# Design review: a minibinder for S-adenosylmethionine decarboxylase proenzyme

The target was the S-adenosylmethionine decarboxylase proenzyme from Pseudomonadota.

Target sequence: MDDAKRDPGPTTPTVAVPAFAPGLHLLADFWDCRGLRDAEGIERALRKAADACGATVLAVTLHGFGDTGGITGVALLAESHISIHTWPETGYAALDIFMCGRCDPRRAVPVLETHFAPGRVTVSEHRRG

Starting binder: MSIVIKLNENGWLEVTLDGKKMMITASNFGGKELAELLNGKELDFSEYREFIEKKYKENPEEVAEVIAEFLEEQFDEEVDVEKVYEELEKALQ

Backbone model:
């Protein structure tokens, strides 16, 4: 066997982001959303959002509340998680998107915006580590 | 009151009010329209970023008003729309 088996360590991406980092955590608030009672739709959105970030979905667990139709849940990722909690009665969704390694959690936000069509969004970014 | 506005590489407006930073996304200027624009497409950050710029070109005063109302809600303070307009002009020109 020749030495063509390359050492993956020295290779850096030629295009930007991300270099390795301990983690980037986004807190996102979505207002005036659609689809906040739709557990199946929310699961699809979380899976699409994770895929857009380059993350690997391990499991999605959602729990519905019978009185409001609100949904709480998490997509567990090899790279950390995306969590959501919805308040259909006010049109609000609280999201957190945490990813380490080579994933870019910022890419989740446009995917989720496409699904929920919020009228107002804020995002804050927090480096972890 | 110190207001700084910047359009970042993700196509978000970074707004700093007295040292506190918040990100305002394109959805704040027409989330249903944005969702329809992006629906069924592979994510293209250039189209996403261009949405805010298009809204600004169409009605810069309205964009400034949306931002000012947002900041007033977030910080429970009156915000001078003219200051927002001035900072937005610097950020997008």
């Amino acid at each position: 066997m020749d030495d063509a088996k390359r050492d993956p360590g020295p290779t850096t991406p030629t295009v930007a982001v991300p270099a390795f980092a301990p983690g980037l955590h986004l807190l996102a608030d979505f207002w005036d959303c659609r689809g906040l009672r739709d557990a199946e739709g929310i699961e699809r959105a979380l899976r699409k959002a994770a895929d857009a970030c380059g993350a690997t979905v391990l499991a999605v667990t959602l729990h519905g509340f019978g009185d409001t139709g609100g949904i709480t849940g998490v997509a567990l990722l090899a790279e950390s998680h995306i969590s959501i909690h919805t308040w259909p009665e006010t049109g609000y969704a609280a999201l957190d998107i945490f990813m380490c390694g080579r994933c870019d959690p910022r890419r989740a936000v446009p995917v989720l915006e496409t699904h929920f069509a919020p009228g107002r969004v804020t995002v804050s970014e927090h480096r972890r580590g | 009151m110190s207001i700084v506005i910047k359009l970042n590489e993700n196509g978000w407006l970074e707004v700093t009010l007295d040292g506190k930073k918040m990100m305002i996304t394109a959805s704040n200027f027409g989330g249903k329209e944005l969702a329809e624009l992006l629906n069924g497409k592979e994510l293209d950050f250039s189209e996403y970023r261009e949405f805010i710029e298009k809204k600004y070109k169409e009605n810069p005063e309205e964009v400034a008003e949306v931002i000012a109302e947002f900041l007033e809600e977030q910080f429970d303070e009156e915000v001078d729309v003219e200051k927002v307009y001035e900072e937005l002009e610097k950020a997008l020109q």

All structures and binding effects here are model predictions, and experiments might show something different.

## The binder's third strand and the loop after it

The first mutant combined M23→K and S27→Q. In the binder's third strand, M23 made a backbone hydrogen bond with target V123 and packed on V123 and E125. S27, in the following loop, hydrogen-bonded to target E113 and touched P118. Predicted affinity fell sharply. The mutant had no reliable docked position, so neither mutation could be singled out, and the starting design was kept.

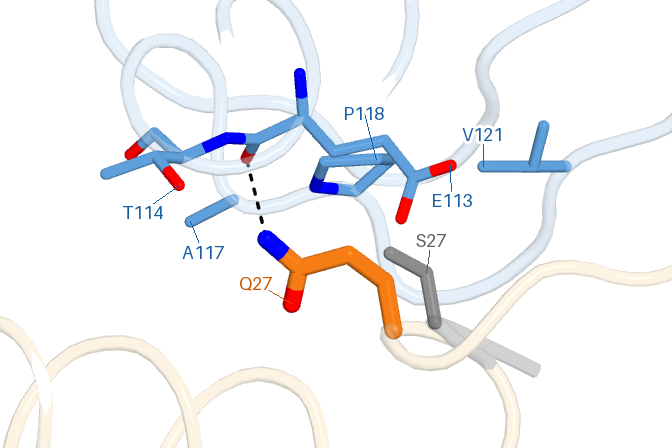
S27→Q near target E113, T114, A117, P118 and V121, with the old side chain gray, the new one orange and target residues blue. The close-ups each come from a single predicted structure, whose polar contacts are dashed; some don't hold up in repeat predictions, and the text doesn't count them.

N8→Q and I24→Y came next. N8, in the first strand, had no stable target contact, and I24, in the third, only grazed target V121. The pair was predicted to bind better and became the best design so far. Q8 stayed off the target, while Y24 packed on T122, suggesting that the ring reached a surface isoleucine missed. Binder S27 also gained a backbone hydrogen bond to E113, though a few packing contacts elsewhere lapsed. Both mutations were carried forward.

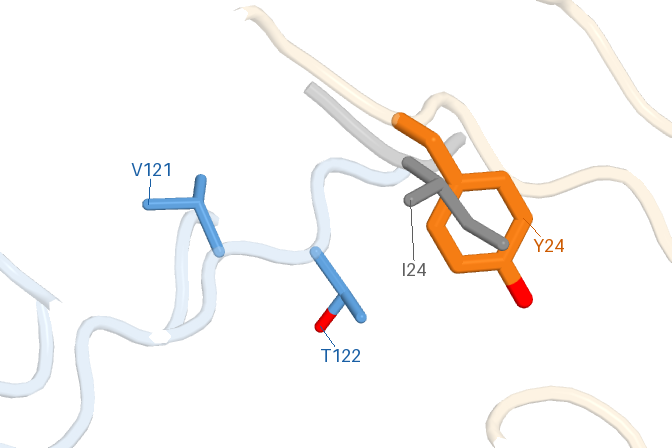
I24→Y beside target V121 and T122.

M23→V and S27→Y altered the methionine lying on target V123 and E125 and the serine held against E113 and P118. This mutant was predicted to bind much worse. V23 preserved the strand pairing and packing. Y27 hydrogen-bonded to the P118 backbone but no longer to E113, and binder Y48 lost its packing on E113. A looser hold on that glutamate may have been the cost, though the mutations were not separated.

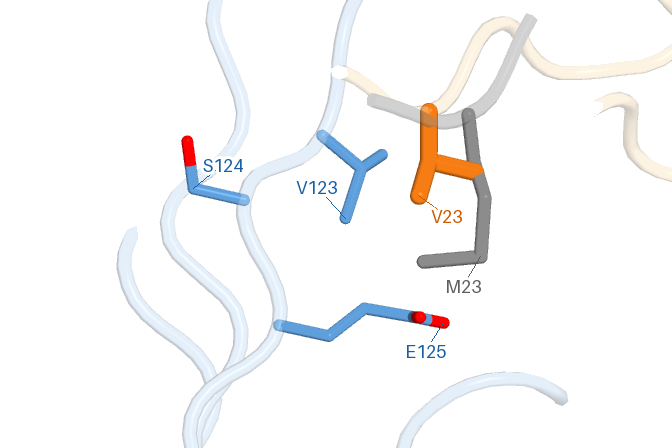
M23→V with target V123, S124 and E125.

M23→E changed only the residue paired with target V123 and resting on E125. Predicted affinity dropped steeply. The backbone hydrogen bond and packing survived, but the new carboxylate lay close to that of E125. Repulsion probably contributed, as may the loss of methionine's long, nonpolar side chain.

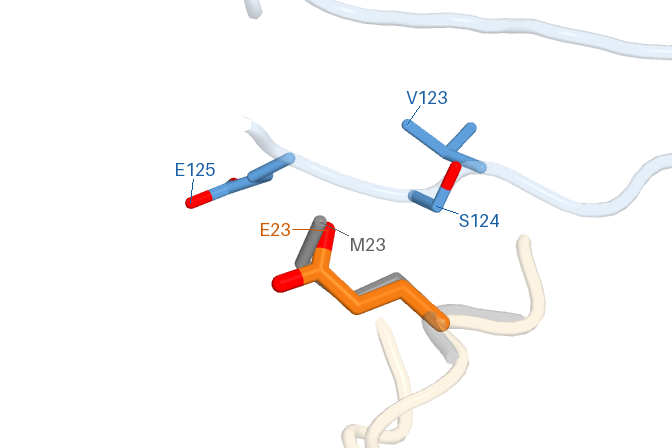
M23→E alongside target V123, S124 and E125.

A26→Y put a large ring at a loop position that had only brushed target E113. It was predicted to weaken binding greatly. Y26 found no lasting contact, and its neighbor S27 lost its backbone hydrogen bond to E113 and its packing on P118. The loop seemed unable to take the bulk without shifting.

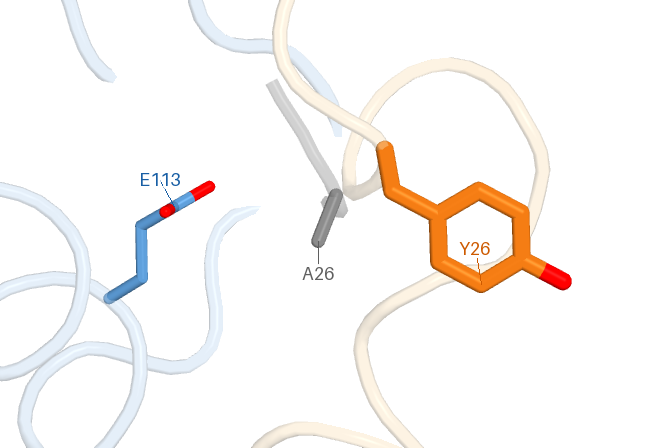
A26→Y near target E113.

## The binder's second and third helices

F70→A removed a ring in the third helix that packed on target R120. Predicted affinity rose, and this mutant replaced the best design so far. A70 made no stable target contact, and binder M22 lost its packing on T122, so the contacts did not explain the gain. The alanine was retained in subsequent mutants.

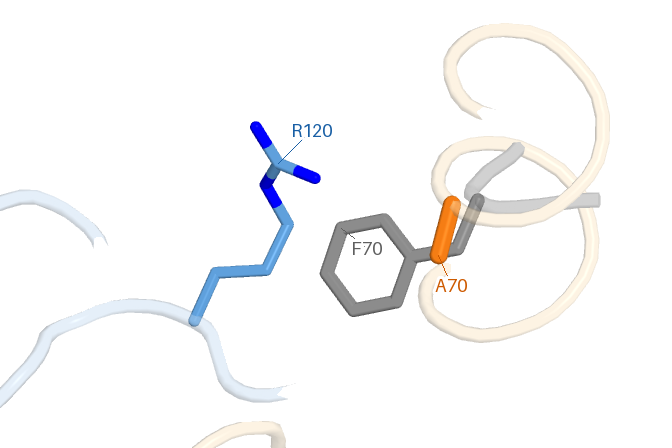
F70→A near target R120.

In the second helix, F45→L was paired with Y48→W. F45 had rested on target R107 and P110, while Y48 packed on P110 and E113 and hydrogen-bonded to E113. Together they were predicted to bind far worse than the best design so far. L45 retained P110 but lost R107, and W48 merely skimmed P110. The original rings probably fitted this target helix better, with the tyrosine hydroxyl adding a polar anchor.

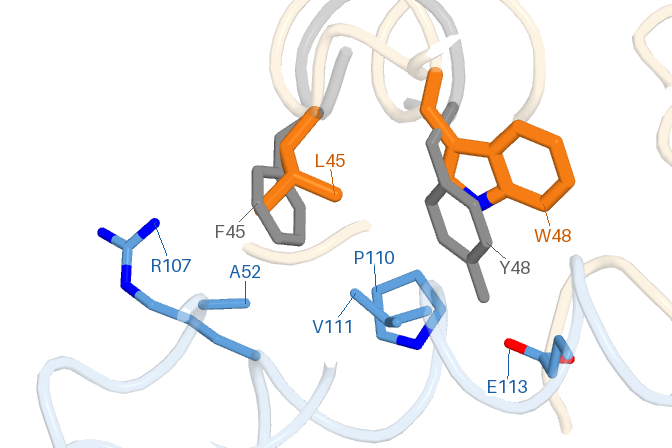
F45→L and Y48→W with target A52, R107, P110, V111 and E113.

## The binder's strands, loop and first helix

T25→Y replaced a loop threonine that hydrogen-bonded to target E113 and packed on V121. The predicted loss of affinity was large, and no dependable binding arrangement emerged. Threonine offers a hydroxyl and a methyl close to the backbone, which suits a tight spot between an acid and a valine. Tyrosine was probably too long for it.

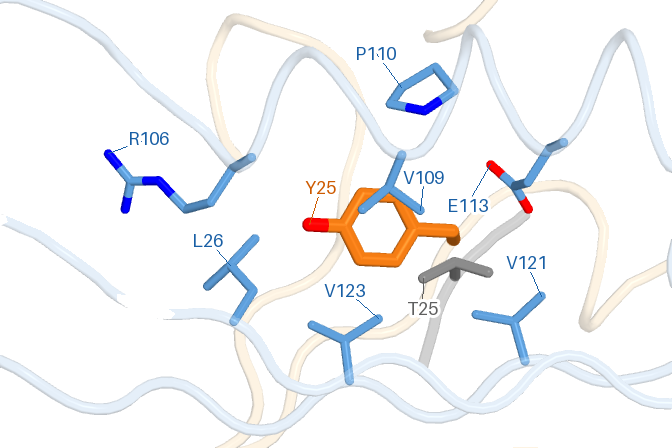
T25→Y amid target L26, R106, V109, P110, E113, V121 and V123.

Another mutant joined M23→P with A35→R. M23 paired with the backbone of target V123, and A35, in the first helix, lay on A117. It was predicted to bind much worse. The binder shifted, and P23 lost the strand hydrogen bond, plausibly because proline has no backbone NH to donate. R35 hydrogen-bonded to the backbones of target T114 and H115 but approached the like-charged target R34. Either mutation could have hurt.

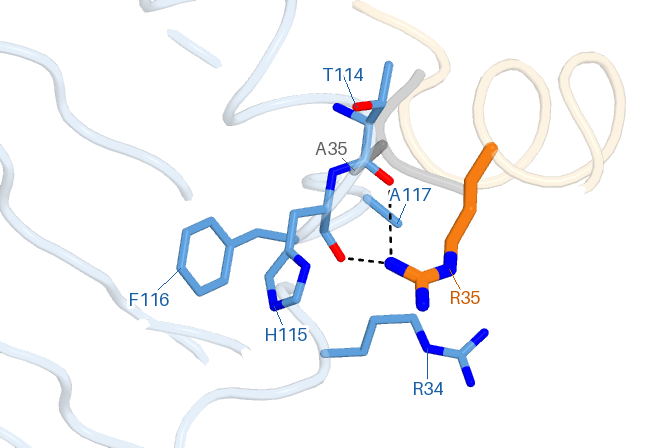
A35→R near target R34, T114, H115, F116 and A117, with the old binder laid onto the new pose.

W12→E was combined with G31→Y. From the second strand, W12 covered target R106, V109 and V123, while G31, in the first helix, lightly touched A117 and P118. Predicted affinity fell a long way, and the mutant could not be docked with confidence. Glutamate may have been a poor cover for the valines, or tyrosine too bulky for the glycine's place.

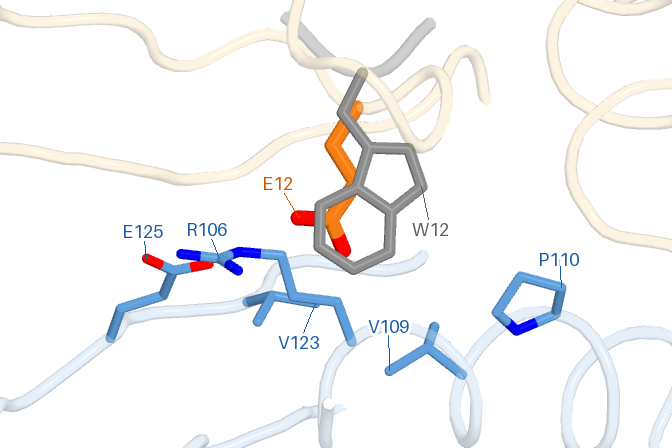
W12→E near target R106, V109, P110, V123 and E125, with the mutant laid onto the earlier design's pose.

L34→R placed a positive charge in the first helix, where leucine had made slight contact with target E113. The mutation was predicted to weaken binding severely. The new arginine packed on E113 without forming a salt bridge and hydrogen-bonded to the P118 backbone. The binder shifted, losing the S27 backbone bond and Y48 packing at E113. Leucine may have helped to hold the surrounding binder residues in place.

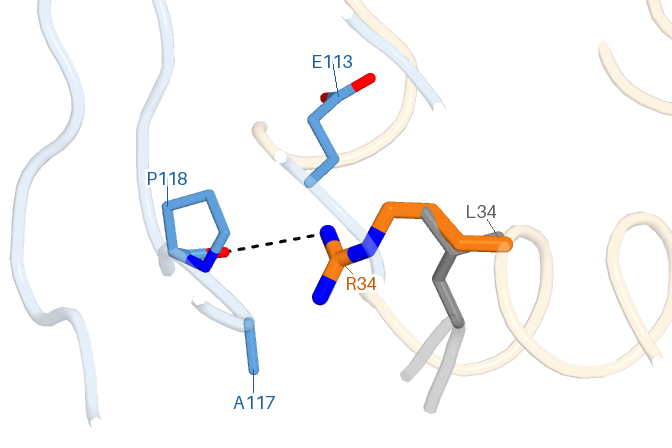
Binder L34→R with target E113, A117 and P118.

## The target helix around P110

F45→Y added a hydroxyl to the binder ring lying on target R107 and P110. Predicted affinity was essentially unchanged, and F45 stayed. Y45 maintained that packing and added a hydrogen bond to the R107 backbone. The new bond may only have repaid the cost of taking the hydroxyl out of water.

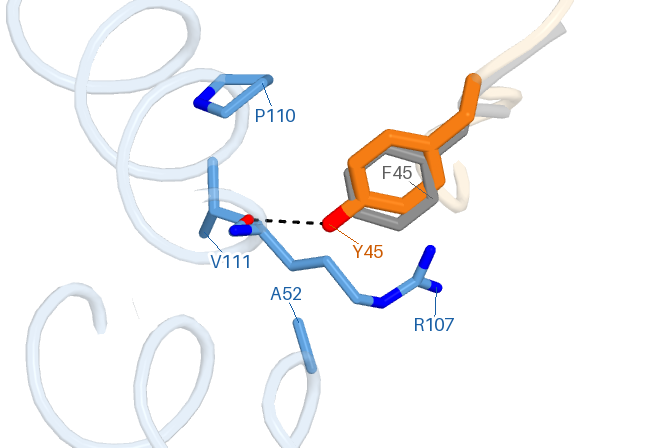
F45→Y beside target A52, R107, P110 and V111.

## The target strand around V121

N28→G removed a loop side chain that packed on target V121 and hydrogen-bonded to its backbone. This mutant was predicted to bind far worse. G28 made only glancing contacts, and the T25 hydrogen bond and S27 backbone bond to E113 both disappeared. Asparagine apparently tethered the loop so that its neighbors could engage the glutamate.

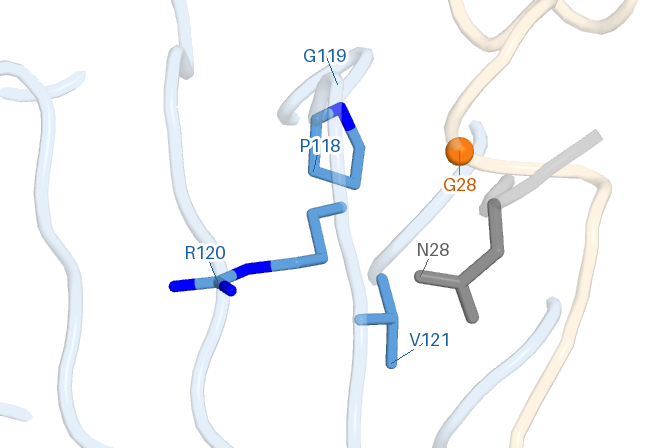
N28→G near target P118, G119, R120 and V121.

Y24→I restored the starting residue where tyrosine had been packing on target T122. Predicted affinity fell, and the tyrosine was kept. I24 again only grazed V121, and the S27 backbone bond to E113 was lost. With Q8 still present, this reversal showed that Y24 itself contributed, probably through its packing and by helping to seat the adjacent loop.

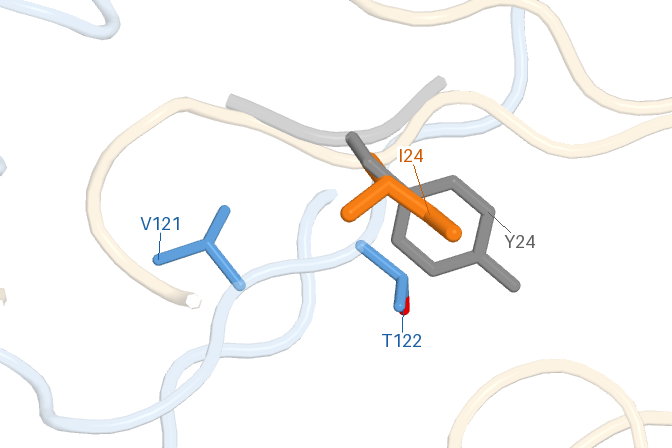
Y24→I beside target V121 and T122.

## The target helix around E113

L38→V and Y48→N shortened a first-helix leucine in light contact with target T114 and the tyrosine that engaged P110 and E113. They were predicted to weaken binding greatly. Neither new residue held a target contact, and binder L43 came off P110. Asparagine can donate hydrogen bonds but was probably too short to stand in for tyrosine, although the valine may have shared the blame.

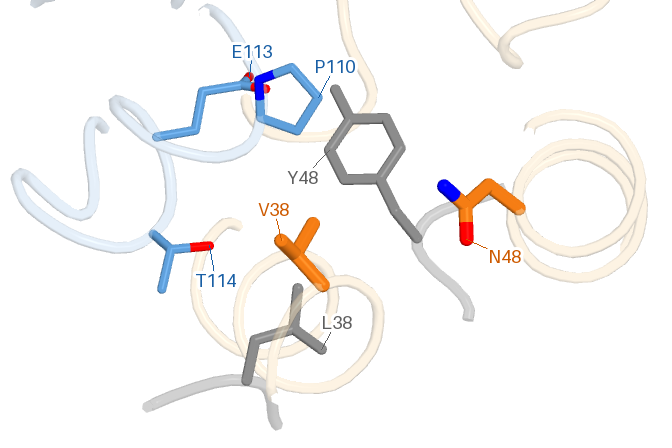
Y48→N and L38→V with target P110, E113 and T114.

L34→A and Y48→F trimmed the leucine that brushed target E113 and removed the hydroxyl bonded to it. Predicted affinity again fell steeply. Neither A34 nor F48 stayed in contact with the target, and S27 lost its backbone bond to E113. The hydroxyl may have held the ring against P110, but the smaller residue at 34 could also have unsettled the region.

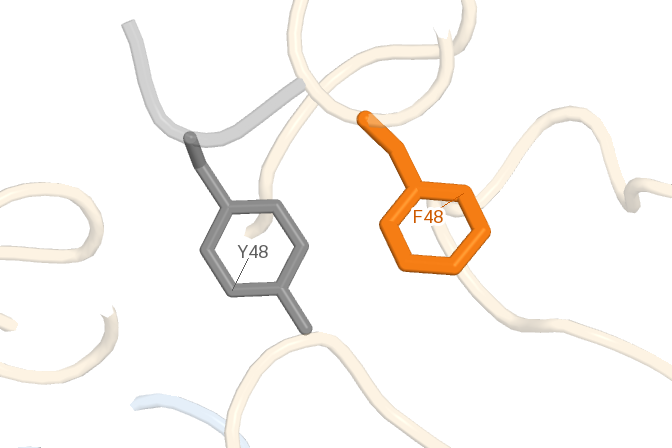
Y48→F with the old binder laid onto the new pose and no target residue close enough to be drawn.

## What the target wants from a binder

The best design overall carried N8→Q, I24→Y and F70→A. It was predicted to bind far better than the starting binder, with a confidently modelled interface.

Final binder: MSIVIKLQENGWLEVTLDGKKMMYTASNFGGKELAELLNGKELDFSEYREFIEKKYKENPEEVAEVIAEALEEQFDEEVDVEKVYEELEKALQ

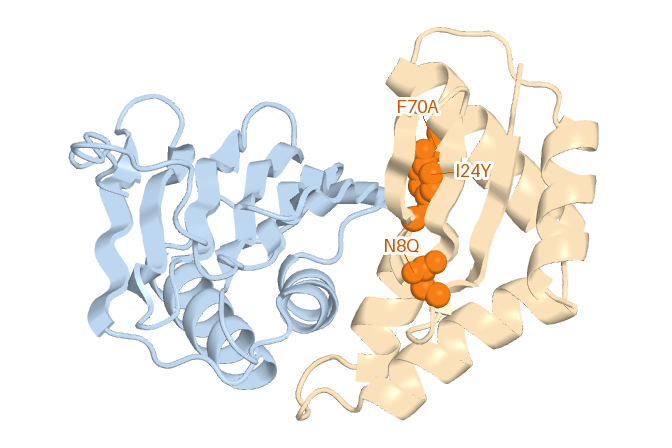
The whole final complex, with the target pale blue, the binder pale orange and side chains that differ from the start as orange spheres.

The predictions favored a binder that gripped both the target strand from V121 to E125 and the helix around P110 and E113. Along the strand, they favored backbone pairing with V123, methionine at binder position 23, and tyrosine over isoleucine at 24 to pack on T122. W12 supplied a broad ring over target R106, V109 and V123, though it was never mutated alone.

Target E113 was the polar hub, accepting hydrogen bonds from binder T25, S27 and Y48, while N28 tied the loop to the V121 backbone. The preferred loop had small or compact polar side chains. On the target helix, phenylalanine and tyrosine served about equally at binder position 45, with L43 packing nearby. Every mutant lacking Y48 was predicted to bind much worse, although each had another mutation too. Near target R120, alanine was favored over phenylalanine at 70, and binder E73 kept its salt bridge.

The predictions argued against glutamate at 23, tyrosine at 25 or 26, glycine at 28 and arginine at 34. Proline in the pairing strand and a positive charge near target R34 were also suspect, though tested only together. Extra contacts did not by themselves raise predicted affinity, and the favored designs preserved the strand pairing and the hydrogen bonds around E113.